Q: The target is a MarR family transcriptional regulator from Parenemella sanctibonifatiensis: MGSMPASEDHGAAAAASTPAQSGDSDRTDSVRAETADQLSIAVARLSKAMWVTRPRIPRAAPDLEPSHLPIIYRLATEPLRLSDLAAGIHSAPSTASRQVATLVDSGYVARTPDPQDGRAQLLELTERGQEVLEQIRRTRREWIRELLADWSEDDAQNLHATLVRFTDAVMDSEFFQHHTSSERPT

The starting design is a 69-residue minibinder: SEEREKKIDDLHTEMQMSGALFLVLSPAAQKVSPVARKLKRYYDALMEGDYSKIDPDDLERSIDEIFDE

Predicted complex (target, then binder):
């Protein structure tokens, strides 16, 4: 059998400049170069597609701007201080402050005293904020189901599992770790 | 202006959501692409909150350009 099986291993043998002999030909320690090239192209094409279609993705709430969504998603998890929110969404504190002020004025976010330090304020979703989050989630779910309308459940679940594995590899890389400070981005 | 700020905010989020920054910030792109180097300077300004250095029309055009190769 002369085929090259796919490998989950991250490394090539240290003796790549020395011809490997017989017994190791059936093991694959790393992805083939051509497969890596194909994946690089596929990732770039996906990013371009997401960028090109951004104006056509339906919004669940027409009075929200795209830049408000990361804030709403992050506060869905837990109430946060502004500095923690800004870090978690990878935004300058001044930018996050301005965006939060708009969301407070629109009734999607509230400021409440921090129970552990009464001089500090926590940001949290209001009931209206929770309702709009549910609308956004429903709209995105329907969009994904339409994109995958001809897919089997198994294929959709395999895509999800593979994307999680790839995303974890990206987030664990030295390049990504160098450009992030305290939290993994989402 | 307020409209300008909103466009810059939205472009920043849309760059993040599309994954464009992952491709732009790669060492290979930074080495060989002047557009990628320009986009990194915009990203650094966004992370500082300094919108005075950001032309939103040029930012959007530069993102389009990086994807056109």
């Amino acid at each position: 059998m002369g085929s090259m099986p796919a490998s989950e291993d991250h490394g090539a043998a240290a003796a790549a400049s020395t011809p490997a002999q017989s017994g190791d030909s059936d093991r694959t320690d790393s992805v083939r170069a051509e497969t890596a090239d194909q994946l690089s192209i596929a990732v770039a094409r996906l990013s371009k597609a997401m960028w090109v279609t951004r104006p056509r993705i339906p919004r669940a709430a027409p009075d929200l701007e795209p830049s408000h969504l990361p804030i709403i998603y992050r506060l869905a998890t837990e109430p946060l201080r502004l500095s923690d929110l800004a870090a978690g969404i990878h935004s300058a504190p001044s930018t996050a402050s301005r965006q939060v002020a708009t969301l407070v004025d629109s009734g999607y976010v509230a400021r409440t005293p921090d129970p552990q330090d009464g001089r500090a304020q926590l940001l949290e979703l209001t009931e209206r904020g929770q309702e709009v989050l549910e609308q956004i989630r429903r709209t995105r779910r329907e969009w994904i189901r339409e994109l995958l309308a001809d897919w089997s459940e198994d294929d959709a679940q395999n895509l999800h599992a593979t994307l999680v594995r790839f995303t974890d590899a990206v987030m664990d890389s030295e390049f990504f770790q160098h450009h992030t400070s305290s939290e993994r981005p989402t | 202006s307020e409209e300008r700020e909103k466009k810059i905010d939205d472009l920043h989020t849309e760059m993040q959501m599309s994954g464009a920054l992952f491709l732009v910030l790669s060492p290979a792109a930074q080495k060989v692409s002047p557009v990628a180097r320009k986009l990194k300077r915009y990203y650094d300004a966004l992370m500082e909150g300094d919108y005075s250095k950001i032309d939103p029309d040029d930012l959007e055009r530069s993102i389009d350009e990086i994807f056109d190769e």

Where do they meet?

A: The site is mostly helical. The target offers nonpolar surface around Val43, Trp51 and Phe175, positive charges at Lys48, Arg54 and Arg98, a Glu65-Pro66-Ser67 stretch, and a loop around His90. Every structure and binding effect here is a computer prediction, not a measurement.

Q: The starting design is our first template, meaning the best design so far. Does predicted binding survive the edit A45L intact?

A: Yes, and it improves. Neither alanine nor leucine at this position in binder helix 4 touches the target steadily, so contacts don't explain the gain. Leucine might help the binder's own packing. A45L joins the template.

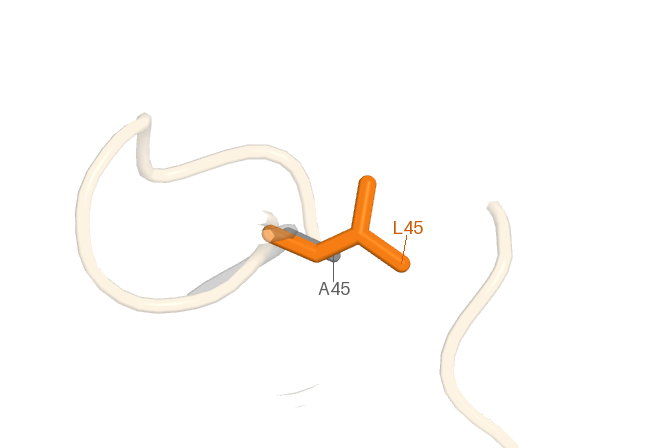
A45L, with no target residue near enough to draw; close-ups show the old side chain in gray, the new in orange and target residues in blue. In every panel, a dashed line is a polar contact in that particular model; only those that persist from model to model count as bonds in the text.

Q: Does P27I make this a weaker binder of the target?

A: Yes, weaker in the prediction. Pro27, in binder helix 3, rests against target Phe175, whereas isoleucine finds no steady partner. Binder Leu25 also loses Phe175, and new contacts nearby don't compensate. Proline's rigid ring may hold this region in shape, and it stays.

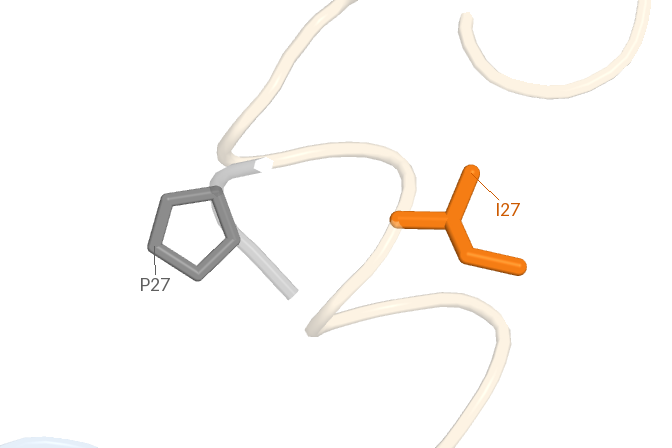
P27I, with the old binder laid onto the new pose and no target residue near enough to draw.

Q: If M47Y were made, would you expect a stronger or weaker binder?

A: Weaker, as modelled. Met47, in binder helix 4, lies against target His90 and Ser182, while tyrosine only grazes His90, Ala92 and Ser181. A flexible chain probably fits beside this loop better than a rigid ring. The template keeps methionine.

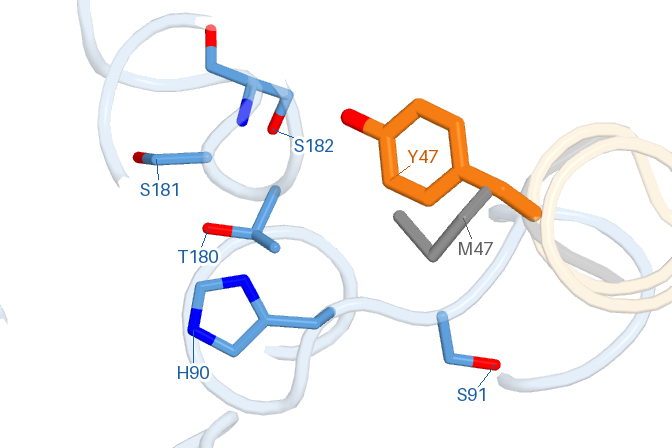
M47Y beside target His90, Ser91 and Ser182.

Q: Does L25S compromise recognition of the target?

A: Yes, predicted recognition suffers. Leu25, in binder helix 2, covers target Phe175 and His179, but serine hardly reaches His179. The pose shifts, and binder Asp10 loses its contact with target Pro66 and its hydrogen bond to the Ser67 backbone. Serine seems too small and polar for this aromatic patch, so the edit is dropped.

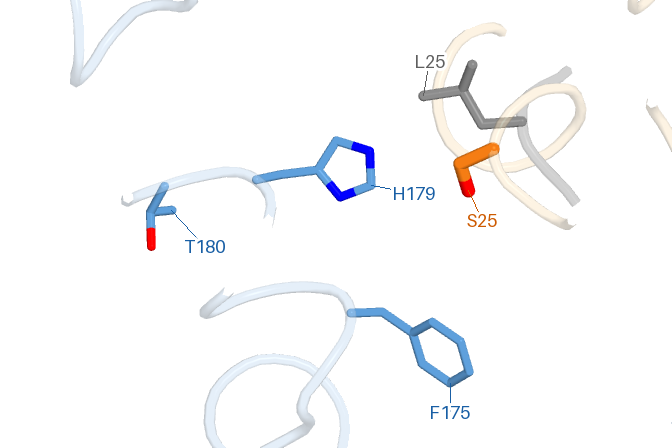
L25S near target Phe175 and His179.

Q: What does D10N do to binding?

A: It strengthens predicted binding. Asp10, in binder helix 1, touches target Pro66 and hydrogen-bonds to Ser67's side chain and backbone, but its negative charge sits near target Glu65. Asparagine keeps those contacts and hydrogen-bonds to Glu65 too. The likely benefit is that a neutral amide of similar shape turns repulsion into attraction. The template now carries A45L and D10N.

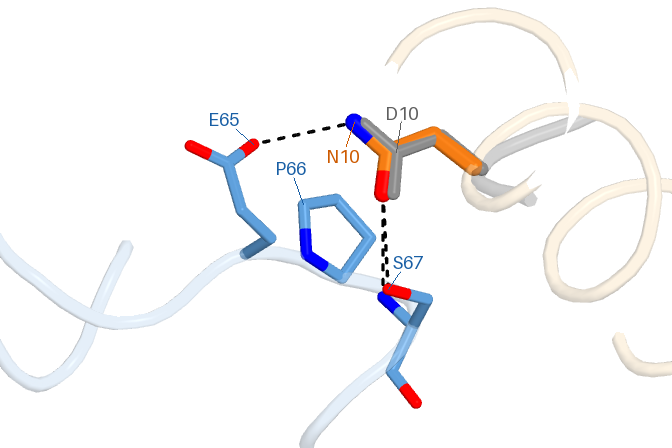
D10N with target Glu65, Pro66 and Ser67.

Q: Does binding survive E14D intact?

A: Yes, essentially intact, by the prediction. At this position in binder helix 1, both acids lie against target Trp51 and Arg54 and form a salt bridge with the arginine. The shorter chain evidently still reaches. With no clear gain, Glu14 stays.

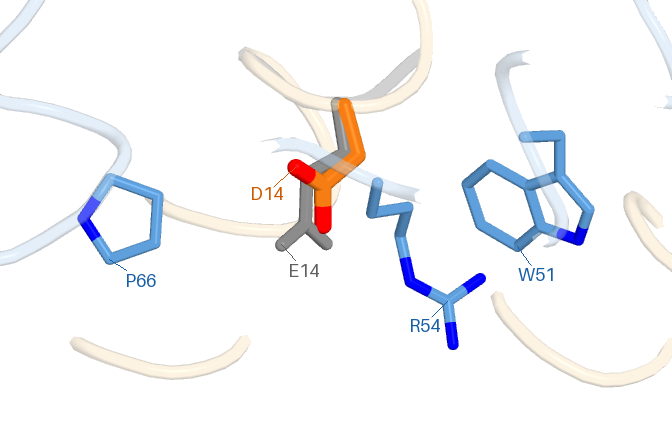
E14D with target Trp51, Arg54 and Pro66.

Q: Does E60Q make the design a weaker binder?

A: Yes, it is computed to be weaker. Glu60, in binder helix 5, also forms a salt bridge with target Arg54, while neutral glutamine makes no steady contact. The pose moves, and binder Glu14 loses Arg54 as well. The charge at position 60 appears to help secure this arrangement, and it is retained.

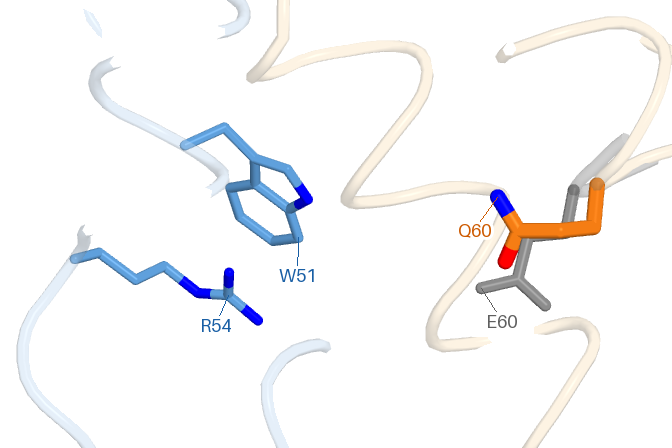
E60Q near target Trp51 and Arg54.

Q: Would you call the result of E48K a stronger or weaker binder?

A: Neither; predicted binding is comparable to before. Glutamate and lysine alike only brush target Ala92 and Ser94 from binder helix 4. With so little contact, the sign of the charge seems to matter little. The template is unchanged.

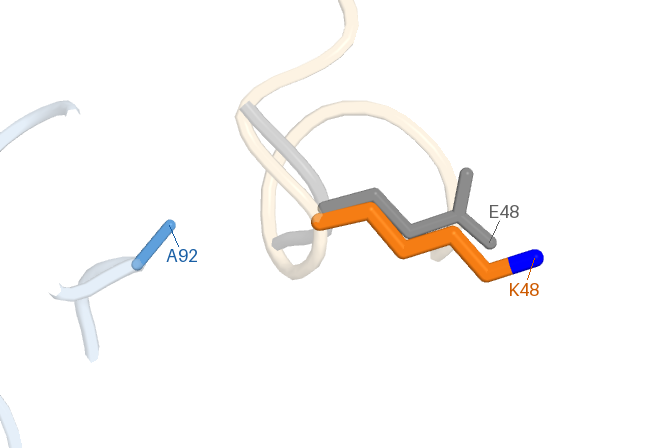
E48K near target Ala92.

Q: Does D64W compromise recognition?

A: Yes, modelled recognition is compromised. Asp64, in binder helix 5, hydrogen-bonds to target Trp51. Tryptophan gives that up and settles against target Lys48 and Val52. The pose shifts, breaking the salt bridge from binder Glu14 to target Arg54. The added surface apparently cannot replace a small, well-placed hydrogen-bond acceptor, so Asp64 remains.

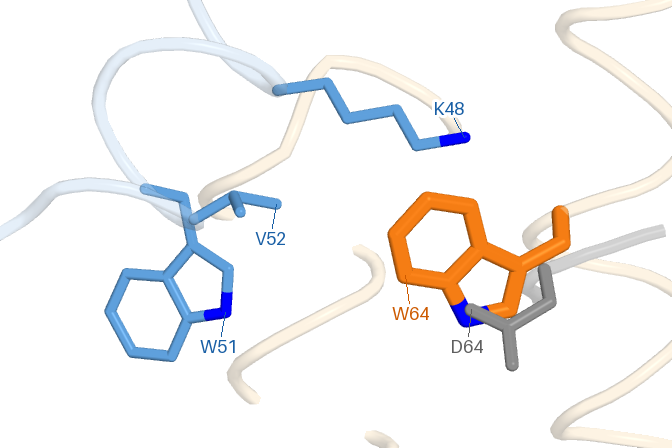
D64W among target Lys48, Trp51 and Val52.

Q: What does S18L do to binding?

A: It weakens binding in the model. Ser18, in binder helix 1, nestles against target Met50 and Trp51, with a backbone hydrogen bond to target Ser47. Leucine touches Met50, Trp51 and Arg54, but that bond is gone. Its bulk may prevent the close approach the bond needs. Serine is kept.

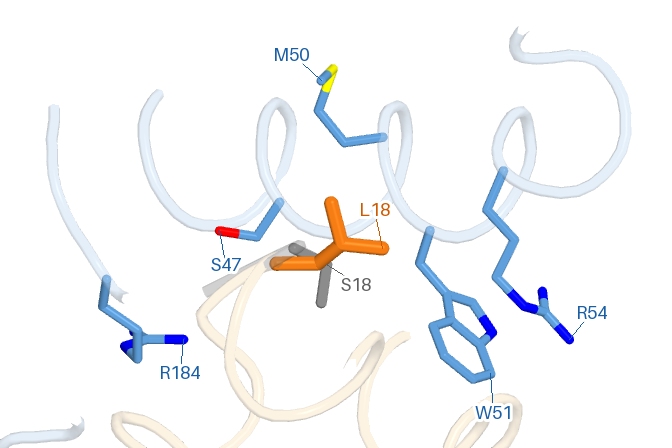
S18L with target Ser47, Met50, Trp51 and Arg54.

Q: Does binding come through D9K intact?

A: No, it is predicted to weaken sharply. Asp9, in binder helix 1, forms a salt bridge with target Arg98. Lysine reaches target Thr95 and Gln99 but puts a positive charge beside that arginine, and binder Glu5 loses its hold on Arg98 too. Swapping attraction for repulsion probably explains the large loss. The edit is discarded.

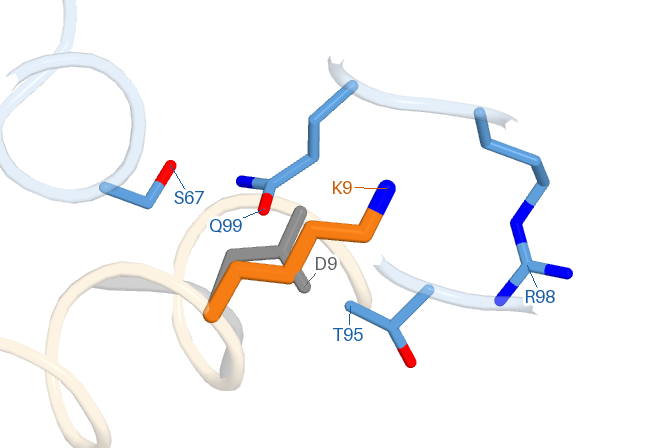
D9K near target Thr95, Arg98 and Gln99.

Q: Does F67Q make this a weaker binder?

A: Yes, weaker, as computed. Phe67, in binder helix 5, spreads across target Ser47, Lys48 and Trp51, whereas glutamine retains only Lys48. Binder Glu14 also loses target Arg54, and binder Ser18 its bond to target Ser47. The broad nonpolar ring likely helps seat its neighbors, and the template keeps it.

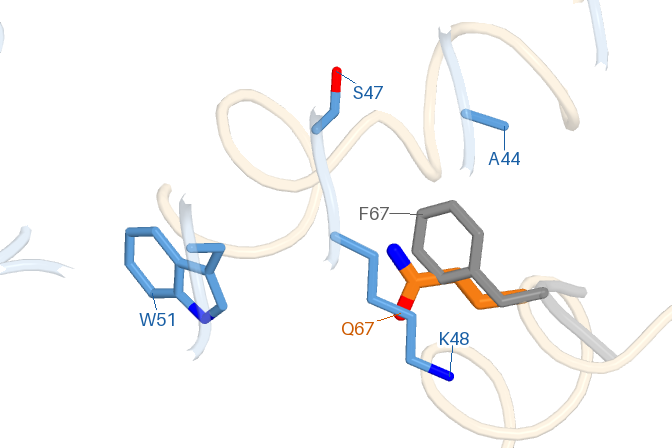
F67Q beside target Ser47, Lys48 and Trp51.

Q: If N10G were made, would the binder be stronger or weaker?

A: Much weaker, the prediction says. Glycine loses everything binder Asn10 does at target Glu65, Pro66 and Ser67, and the pose shifts. Asparagine's advantage therefore seems to require its hydrogen bonds as well as its neutrality. Glycine may also loosen helix 1. Asn10 stays.

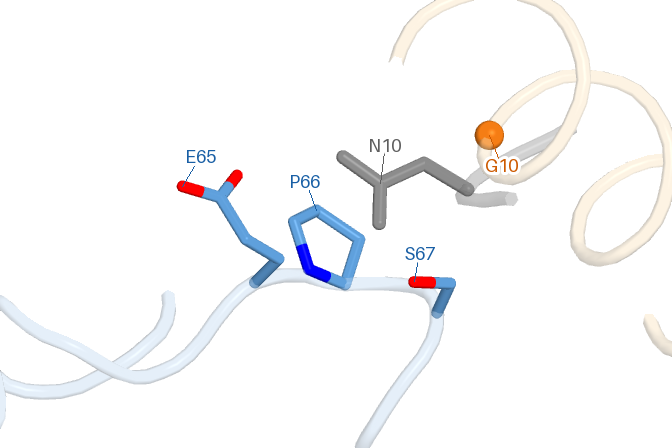
N10G near target Glu65, Pro66 and Ser67.

Q: Does E5M compromise recognition of the target?

A: No, predicted recognition is about the same. Glu5, in binder helix 1, both lies against target Arg98 and pairs with its charge; methionine keeps just the packing. That salt bridge looks dispensable, perhaps because binder Asp9 still supplies one. The edit is not carried forward.

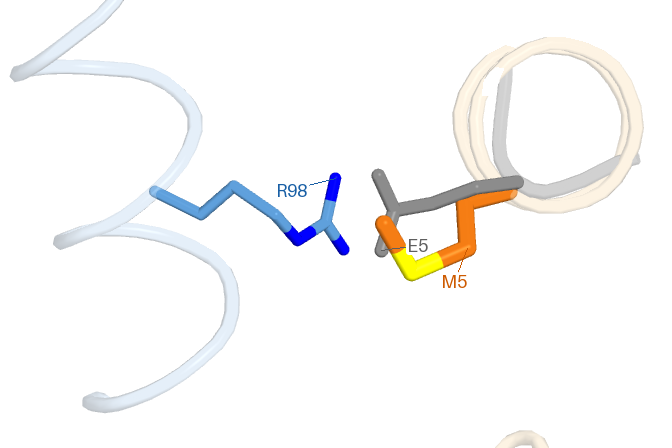
E5M beside target Arg98.

Q: What does L23F do to binding?

A: Nothing notable; computed binding holds steady. Leu23, in binder helix 2, touches target Ala44, and phenylalanine extends the contact to target Val43 and Ser47. There seems to be room for a ring, but no clear reward for it. Leucine remains.

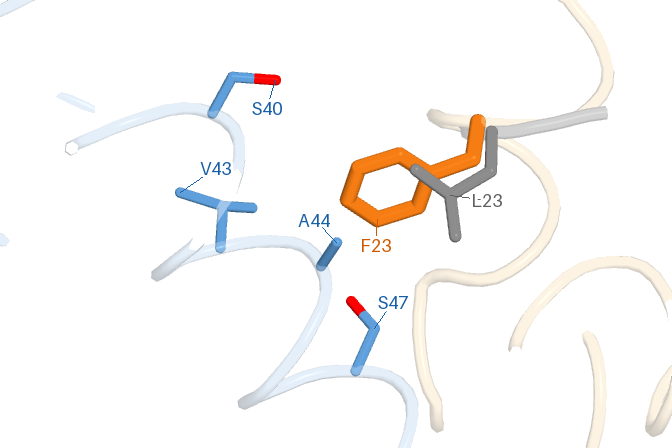
L23F with target Val43, Ala44 and Ser47.

Q: Does binding survive L25F intact?

A: Yes, it is predicted to stay roughly level. Unlike binder Leu25, phenylalanine misses target Phe175, but it keeps His179 and adds a backbone hydrogen bond to it. Considering serine's result, this position seems to need nonpolar bulk more than one exact shape. The template keeps leucine.

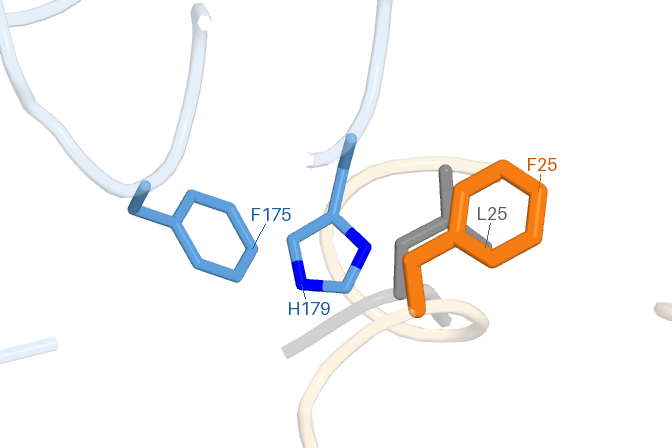
L25F near target Phe175 and His179.

Q: Which design is best overall?

A: The one carrying A45L and D10N. It has a confidently modelled interface and is predicted to bind far better than the start.

Its sequence is: SEEREKKIDNLHTEMQMSGALFLVLSPAAQKVSPVARKLKRYYDLLMEGDYSKIDPDDLERSIDEIFDE

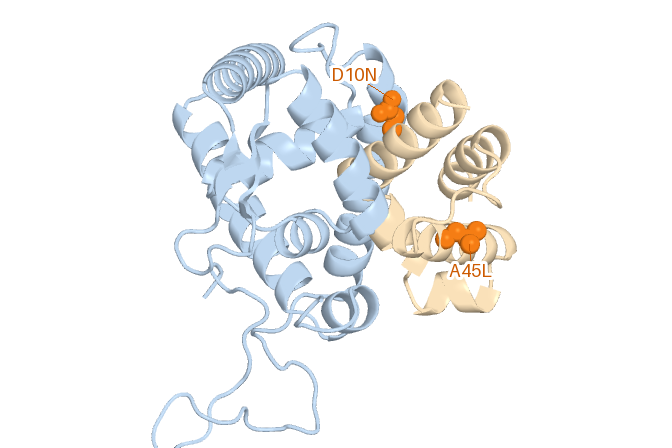
The final complex, with the target in pale blue, the binder in pale orange and the side chains that differ from the start as orange spheres.

Q: What does this target want from a binder?

A: The predictions favor acids facing its arginines: binder Asp9 at target Arg98, and binder Glu60 with either acid at position 14 at target Arg54. Binder position 10 does best with a neutral amide that hydrogen-bonds to target Glu65 and Ser67. Around target Trp51, they favor the binder's small Ser18, hydrogen-bonding Asp64 and aromatic Phe67.

They also favor binder Pro27 and a bulky nonpolar residue at 25 by target Phe175 and His179, and flexible binder Met47 by target His90. Leucine at binder position 45 helps without steady target contact, while positions 5, 23 and 48 tolerate the edits tried.

The predictions argue most strongly against a positive charge at binder position 9 or glycine at 10. They also disfavor neutralizing position 60, enlarging 18 or 64, and putting smaller polar residues at 25 or 67.